User: Which surface does this nanobody cover on its target, a putative P27-family phage terminase small subunit from Alphaproteobacteria?

Target: MNKPRQPRYADIFRGDAEKEAEAKAVWHEVVGELDEKGLITETRLKIADRYARACAEYAVLYPIAASEGPVKTGPNGGDVFNFNWSACEKLNDRMAKFEDQLRLDLRHSDVSEKPAPANPTKADDYLD

Starting nanobody: QVQLVESGGGLVQAGGSLRLSCAASGFTISDYVSAWFRRAPGKEREFVAAIGAWKGRAFYTDSVKGRFTISRDHAKNTVSLQMNSLRPEDTAVYYCATVDEETDKIYWGQGTRVTVSA

The predicted pose of the binder on its target:
Amino acid sequence: MNKPRQPRYADIFRGDAEKEAEAKAVWHEVVGELDEKGLITETRLKIADRYARACAEYAVLYPIAASEGPVKTGPNGGDVFNFNWSACEKLNDRMAKFEDQLRLDLRHSDVSEKPAPANPTKADDYLD
Amino acid sequence: QVQLVESGGGLVQAGGSLRLSCAASGFTISDYVSAWFRRAPGKEREFVAAIGAWKGRAFYTDSVKGRFTISRDHAKNTVSLQMNSLRPEDTAVYYCATVDEETDKIYWGQGTRVTVSA
Repeated sequence: MNKPRQPRYADIFRGDAEKEAEAKAVWHEVVGELDEKGLITETRLKIADRYARACAEYAVLYPIAASEGPVKTGPNGGDVFNFNWSACEKLNDRMAKFEDQLRLDLRHSDVSEKPAPANPTKADDYLD
Repeated sequence: QVQLVESGGGLVQAGGSLRLSCAASGFTISDYVSAWFRRAPGKEREFVAAIGAWKGRAFYTDSVKGRFTISRDHAKNTVSLQMNSLRPEDTAVYYCATVDEETDKIYWGQGTRVTVSA
């Protein structure tokens, strides 16, 4: 079976070669992993596309937010909350949710807290 | 009221390590964005690291990536900055900040001095 067709990221991110390249790379990585796991469905491909777009936006915005931090000097010289930092936090949340929905490897998300099927709640109240 | 108190600064040789701590009182630090900034003598304040509310992701300025780690301890109501492989250019007063995103209010600590000798 041929690989699913990539979305037209050149059209989606018109004029932004960096976002286009990032979305393409993420799409191929994610779809390759889904294919390897036998998890390709139309719904998961739509989620993979949304994930690739979020990653592309994050890759461009993160260097800006990281250079500025969550507090910056406002137009009047006082300290203000940095909306670029907030946007990165929101993108991180979206990416983490998409990674969970796509069942991607742990290198992309924190999925270690999910209980296994049939595991009851315990803390070493699980001694048995 | 709301207060942030930094500790852990001091004198260390290049290549050494320090752990800064920022203790919060009057609020739960995990509910807020927490950050470290620094000011070297004669220079403007510079962003170092930040961590989002609760399980939020950490952010670092490029010059400290791989050397510094920001972390939070909910039980102790603290934010920490582990600084490894210190360089003379890391010499600065380090400030803890928290941001209340709902009110845009920003709280600052008094600062703790870090001196890295060659």

Model: The site spans two helical stretches, the short strands and loop between them, and the tip of the C-terminal tail. All structures and outcomes here are computed from modelled interfaces, not measured. Numbering runs sequentially along each chain, without an antibody scheme. Each mutant is built on and compared with the template, meaning the best design so far.

User: What does A50F+G52F do in the binder's CDR2?

Model: It ranks lower than the start. Two very small residues become bulky aromatics, which may crowd the loop, but neither design docks convincingly, so there are no contacts to confirm that.

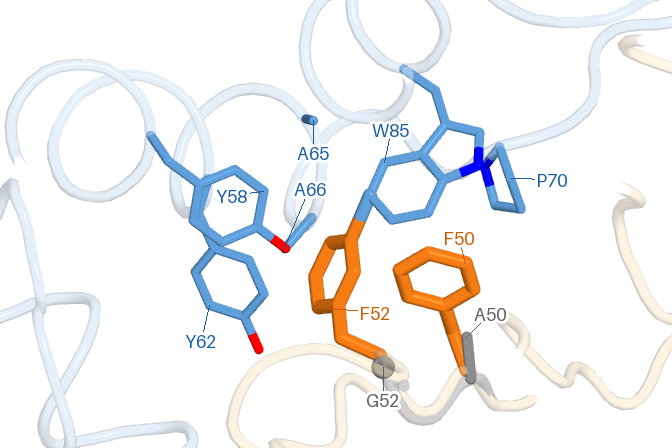
A50F+G52F near target Tyr62, Pro70 and Trp85, with the old binder laid onto the new pose, old side chains gray, new ones orange and target residues blue. Each close-up shows one of several predicted models, with close polar atoms joined by dashes; a bond that most other predictions lack is treated as absent in the text.

User: And I106T, in CDR3?

Model: The ranking hardly moves. Threonine is smaller and more polar than isoleucine, but the binder's placement is uncertain with either.

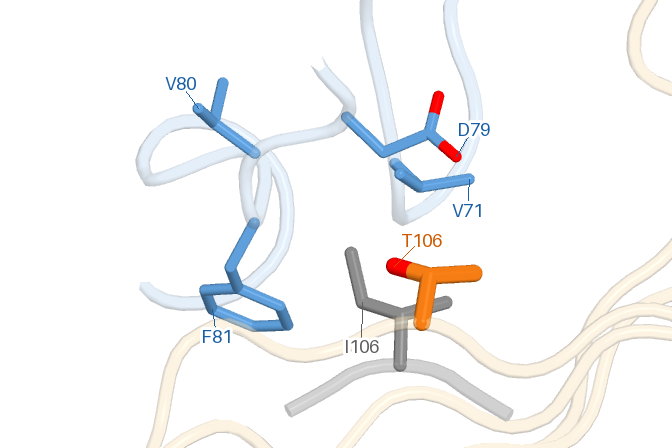
I106T beside target Val71, Asp79, Val80 and Phe81.

User: What about R57Q, in CDR2?

Model: It ranks about level with the start, which remains the template. Removing the positive charge while keeping a polar side chain still gives no dependable pose.

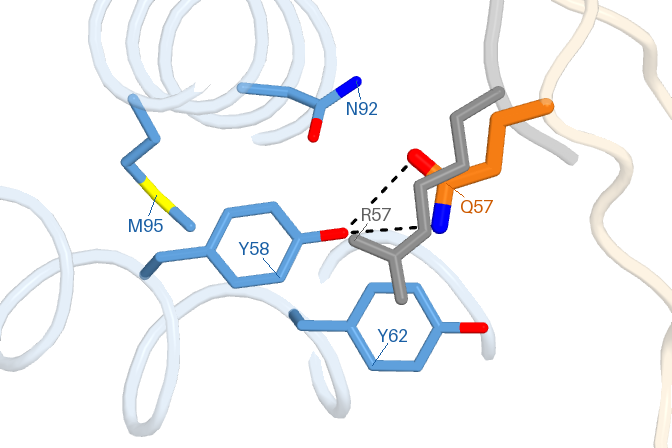
R57Q with target Tyr58, Tyr62, Asn92 and Met95.

User: What about R57W?

Model: This mutant ranks far higher and becomes the template. The binder now takes a defined position, with Trp57 lying against target Asn92 and Ala96 and hydrogen bonding to Asp93. The indole probably suits this helix because it offers a broad, flat face along with an NH donor.

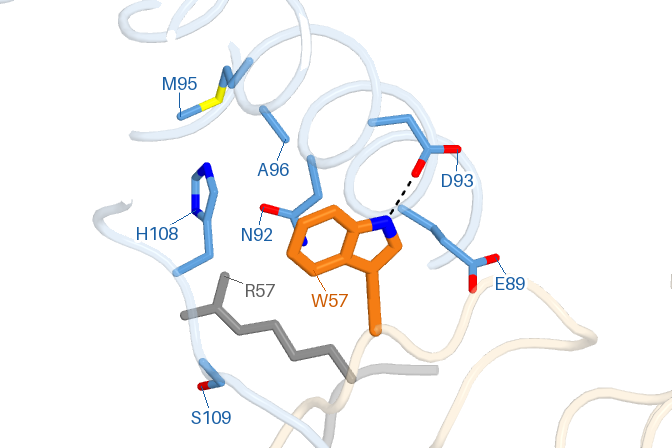
R57W with target Glu89, Asn92, Asp93 and Ala96.

User: How does W57H compare?

Model: It ranks lower, so Trp57 stays. In a shifted pose, histidine still meets target Asn92 but loses Ala96 and the hydrogen bond to Asp93. Its smaller ring seems unable to span the same patch.

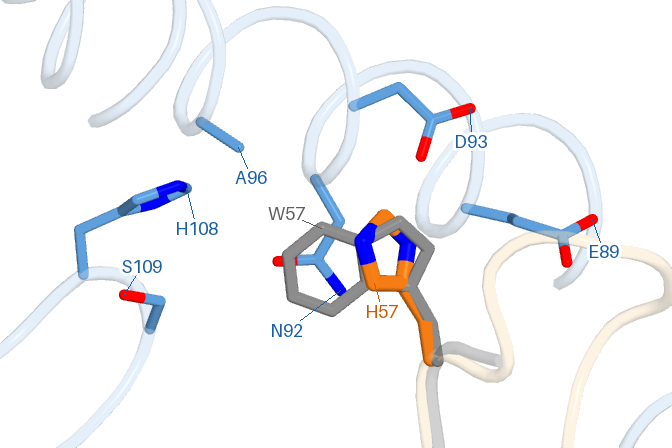
W57H alongside target Asn92, Asp93 and Ala96.

User: What happens with G52S+A58I, both in CDR2?

Model: The pair ranks higher, and both changes enter the template. Binder Gly52 only grazes target Trp85 and Glu89, whereas serine sits against both. Position 58 has no consistent target contact before or after. Serine may fill a small gap, but neither change is tested alone, so the credit cannot be assigned.

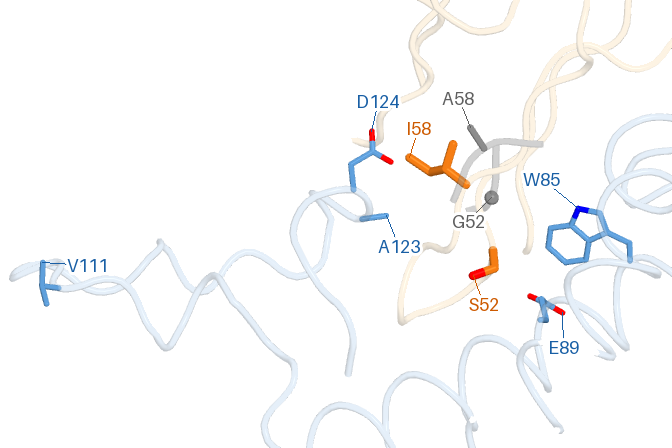
G52S+A58I with target Trp85, Glu89, Val111 and Asp124.

User: And W57R+I58T?

Model: That ranks far lower. Arg57 forms salt bridges with target Glu89, Asp93 and Glu113 but gives up Ala96, while Thr58 just brushes target Ser112. Binder Ser52 and Phe59 also come away from target Glu89 and Cys88, respectively. Charge pairing apparently cannot replace the lost packing, though Thr58 may share the blame.

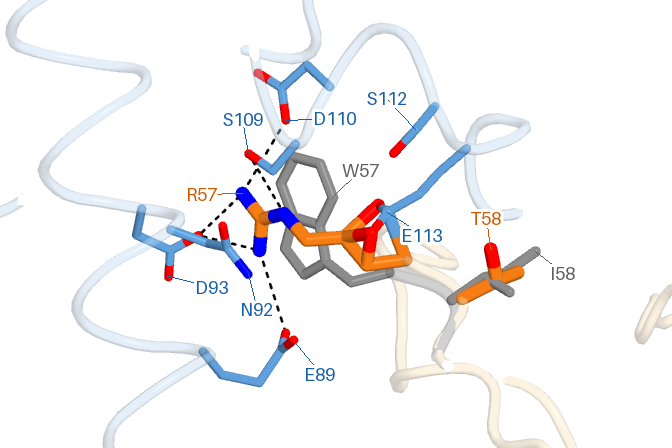
W57R+I58T near target Glu89, Asp93, Ser112 and Glu113, with the old binder laid onto the new pose.

User: How does W54K fare, in the same loop?

Model: It ranks higher and is carried forward. Neither side chain keeps contact with the target, but the pose adjusts and binder Trp108, in the framework, settles against target Asp79. Lysine may suit an exposed position near an acidic surface better than tryptophan, although the contacts give no direct explanation.

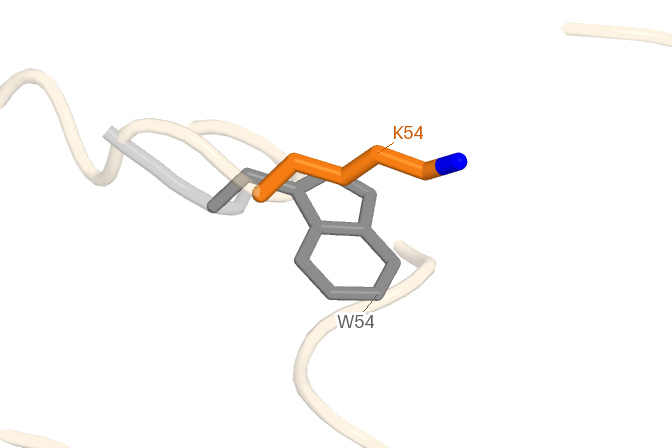
W54K, with no target residue near enough to be drawn.

User: What comes of K55R+W57R?

Model: The mutant ranks far lower. Both CDR2 arginines form salt bridges with target Asp93, which Lys55 only skims, and Arg57 also pairs with Glu89. However, the contact with target Ala96 disappears, and binder Ser52 leaves target Trp85 and Glu89 as the pose moves. Fit appears to matter more here than opposite charge.

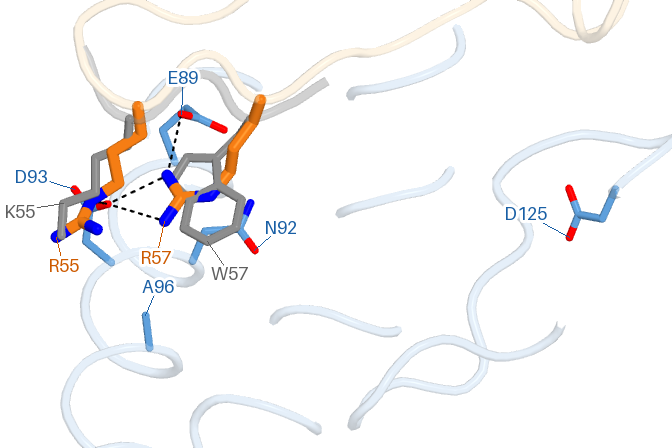
K55R+W57R with target Glu89, Asn92, Asp93 and Ala96.

User: And W57N?

Model: It too ranks far lower. Asparagine hydrogen bonds to target Glu89 in place of tryptophan's contacts with Asn92, Asp93 and Ala96. The binder shifts, and its framework residues Phe37 and Phe47 lose target Pro70 and Ser67, respectively. This suggests that Trp57 helps seat distant parts of the interface.

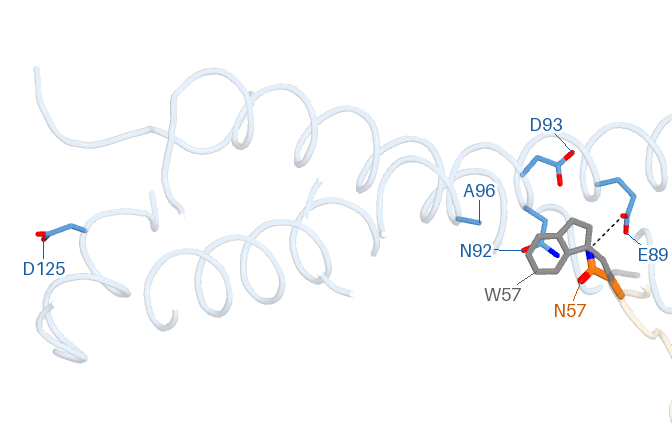
W57N beside target Glu89, Asn92, Asp93 and Ala96.

User: What does F59R do, further along CDR2?

Model: It ranks far lower than the template. Binder Phe59 nestles against target Tyr62, Trp85 and Cys88. Arginine keeps the two aromatics but loses Cys88, and the altered pose separates binder Phe37 from target Pro70 and breaks the hydrogen bond made by binder Trp57. A charged group is probably poorly accommodated on this largely nonpolar patch.

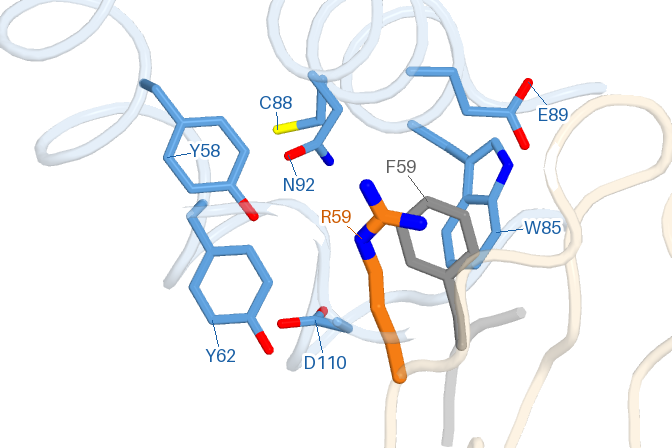
F59R among target Tyr62, Trp85, Cys88 and Glu89.

User: What about W57R+I58T now that the template carries Lys54?

Model: Again it ranks far lower. Arg57 pairs with target Glu89 and Asp93 but misses Ala96, and Thr58 loses isoleucine's faint touch on target Leu127. Packing against target Ser67, Pro70 and Cys88 also goes as the binder moves, so Lys54 does not rescue the pair.

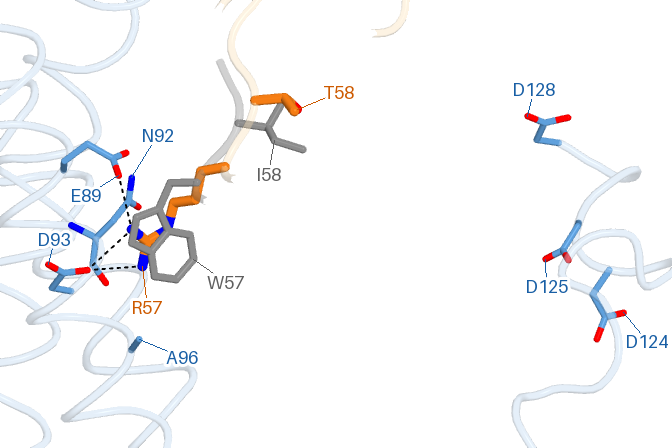
W57R+I58T with target Glu89, Asn92, Asp93 and Asp128.

User: How about W57S+V99I?

Model: Together they rank far lower. In CDR3, Ile99 keeps valine's contact with target Phe81 and adds Pro70 and Val71. Ser57, though, abandons the tryptophan's patch and scarcely reaches target Glu89. The other changes at 57 make serine the likely cause, and the effect of Ile99 alone is unknown.

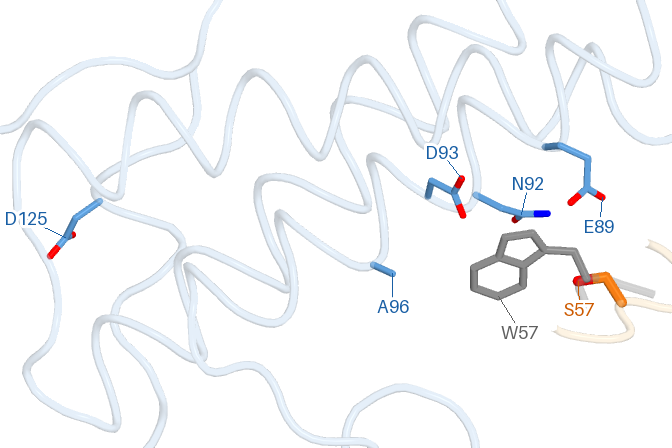
W57S with target Glu89, Asn92, Asp93 and Ala96.

User: Where does F59I land?

Model: It ranks about the same, and the template keeps Phe59. Isoleucine holds target Tyr62 and Trp85 and trades Cys88 for Ala65 and Ala66, so a nonaromatic hydrophobe seems acceptable. Binder Trp57 moves onto target Tyr62, Trp85 and Cys88, losing Ala96 and the Asp93 hydrogen bond. Those contacts may be dispensable when the ring finds other packing.

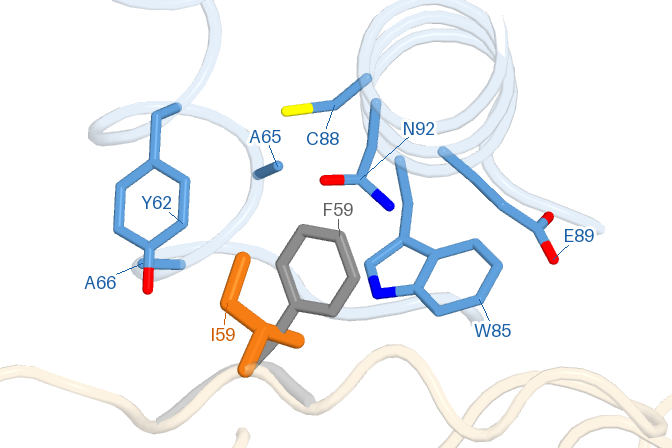
F59I among target Tyr62, Ala65, Ala66, Trp85 and Cys88.

User: And S52V+W57Y?

Model: This pair ranks far lower, and the binder can no longer be placed reliably. Branched valine might crowd target Trp85 and Glu89 where serine fits, or tyrosine might not reproduce the indole's fit on Asn92 and Ala96. The two effects cannot be separated.

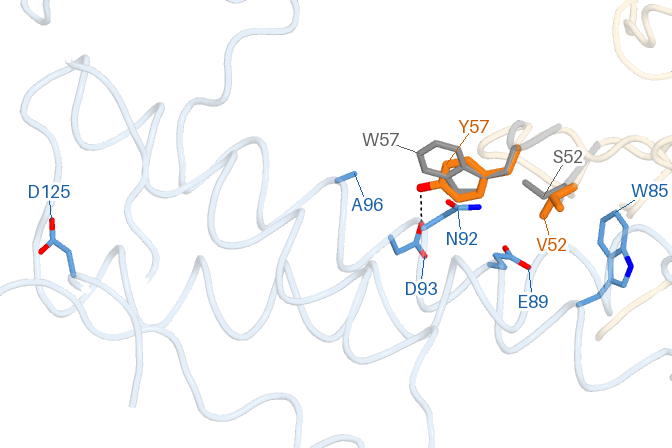
S52V+W57Y with target Trp85, Glu89, Asn92 and Asp93.

User: What does W57V give?

Model: A far lower rank. Valine makes no lasting contact where tryptophan covers target Asn92 and Ala96, and binder Ser52 and Phe59 lose target Glu89 and Cys88, respectively. Hydrophobic character without reach appears insufficient.

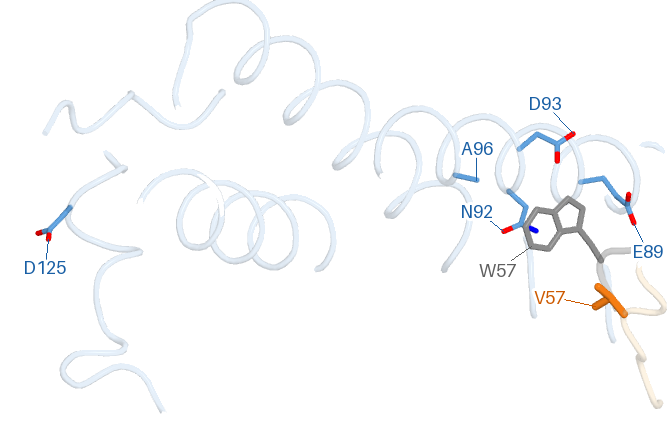
W57V near target Glu89, Asn92, Asp93 and Ala96.

User: And K55N?

Model: The rank is essentially unchanged, so Lys55 stays. Asparagine turns a glancing contact with target Asp93 into a hydrogen bond as the pose shifts, perhaps gaining little because water competes for the same groups.

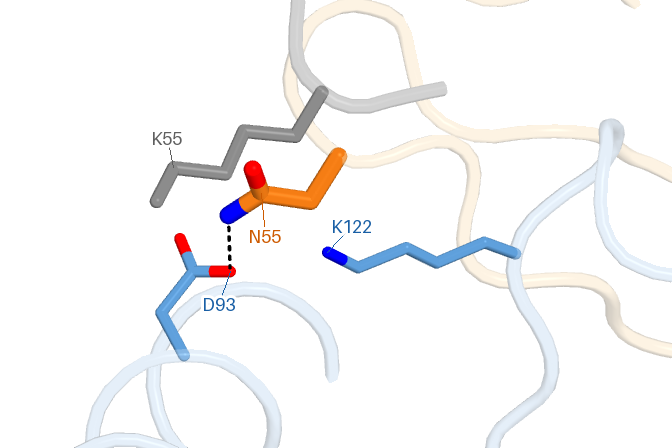
K55N with target Asp93 and Lys122.

User: Which design is best overall?

Model: The template carrying G52S+W54K+R57W+A58I. It ranks far higher than the start, and its interface is predicted with moderate confidence.

Its sequence: QVQLVESGGGLVQAGGSLRLSCAASGFTISDYVSAWFRRAPGKEREFVAAISAKKGWIFYTDSVKGRFTISRDHAKNTVSLQMNSLRPEDTAVYYCATVDEETDKIYWGQGTRVTVSA

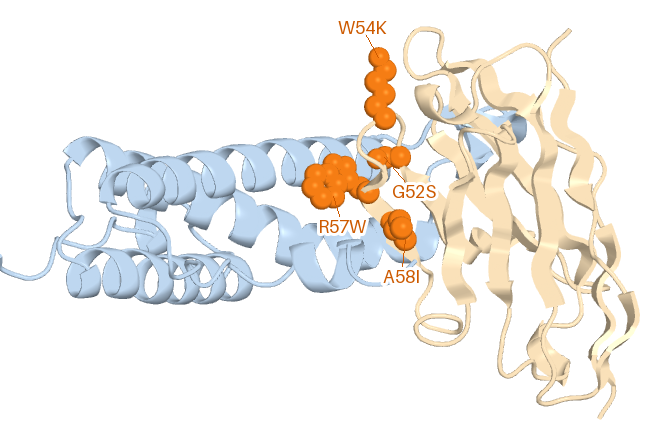
The whole complex, with the target pale blue, the binder pale orange and the side chains that differ from the start as orange spheres.

User: So what does this target want from a binder?

Model: The predictions favor close packing of CDR2 against the target's helices. Above all, they favor tryptophan at binder position 57, over target Asn92, Asp93 and Ala96. Position 59 suits a hydrophobe, phenylalanine or isoleucine, against target Tyr62 and Trp85. Small residues at 50 and 52 appear to fit beside target Trp85, though that evidence comes from paired changes, and lysine is preferred to tryptophan at 54, off the interface.

The rest of the modelled interface, less explored by these mutants, is mostly nonpolar. Binder Val33, Ala35, Phe37 and Phe47 surround target Pro70, while binder Val99, Ile106 and Trp108 cover the strands around target Val71 and Phe81. Binder Arg45 adds a salt bridge to target Asp79.

The predictions disfavor smaller or charged residues at 57, arginine at 59, and bulky rings at 50 and 52 together. They also disfavor giving up packing for salt bridges, however acidic the target helix looks.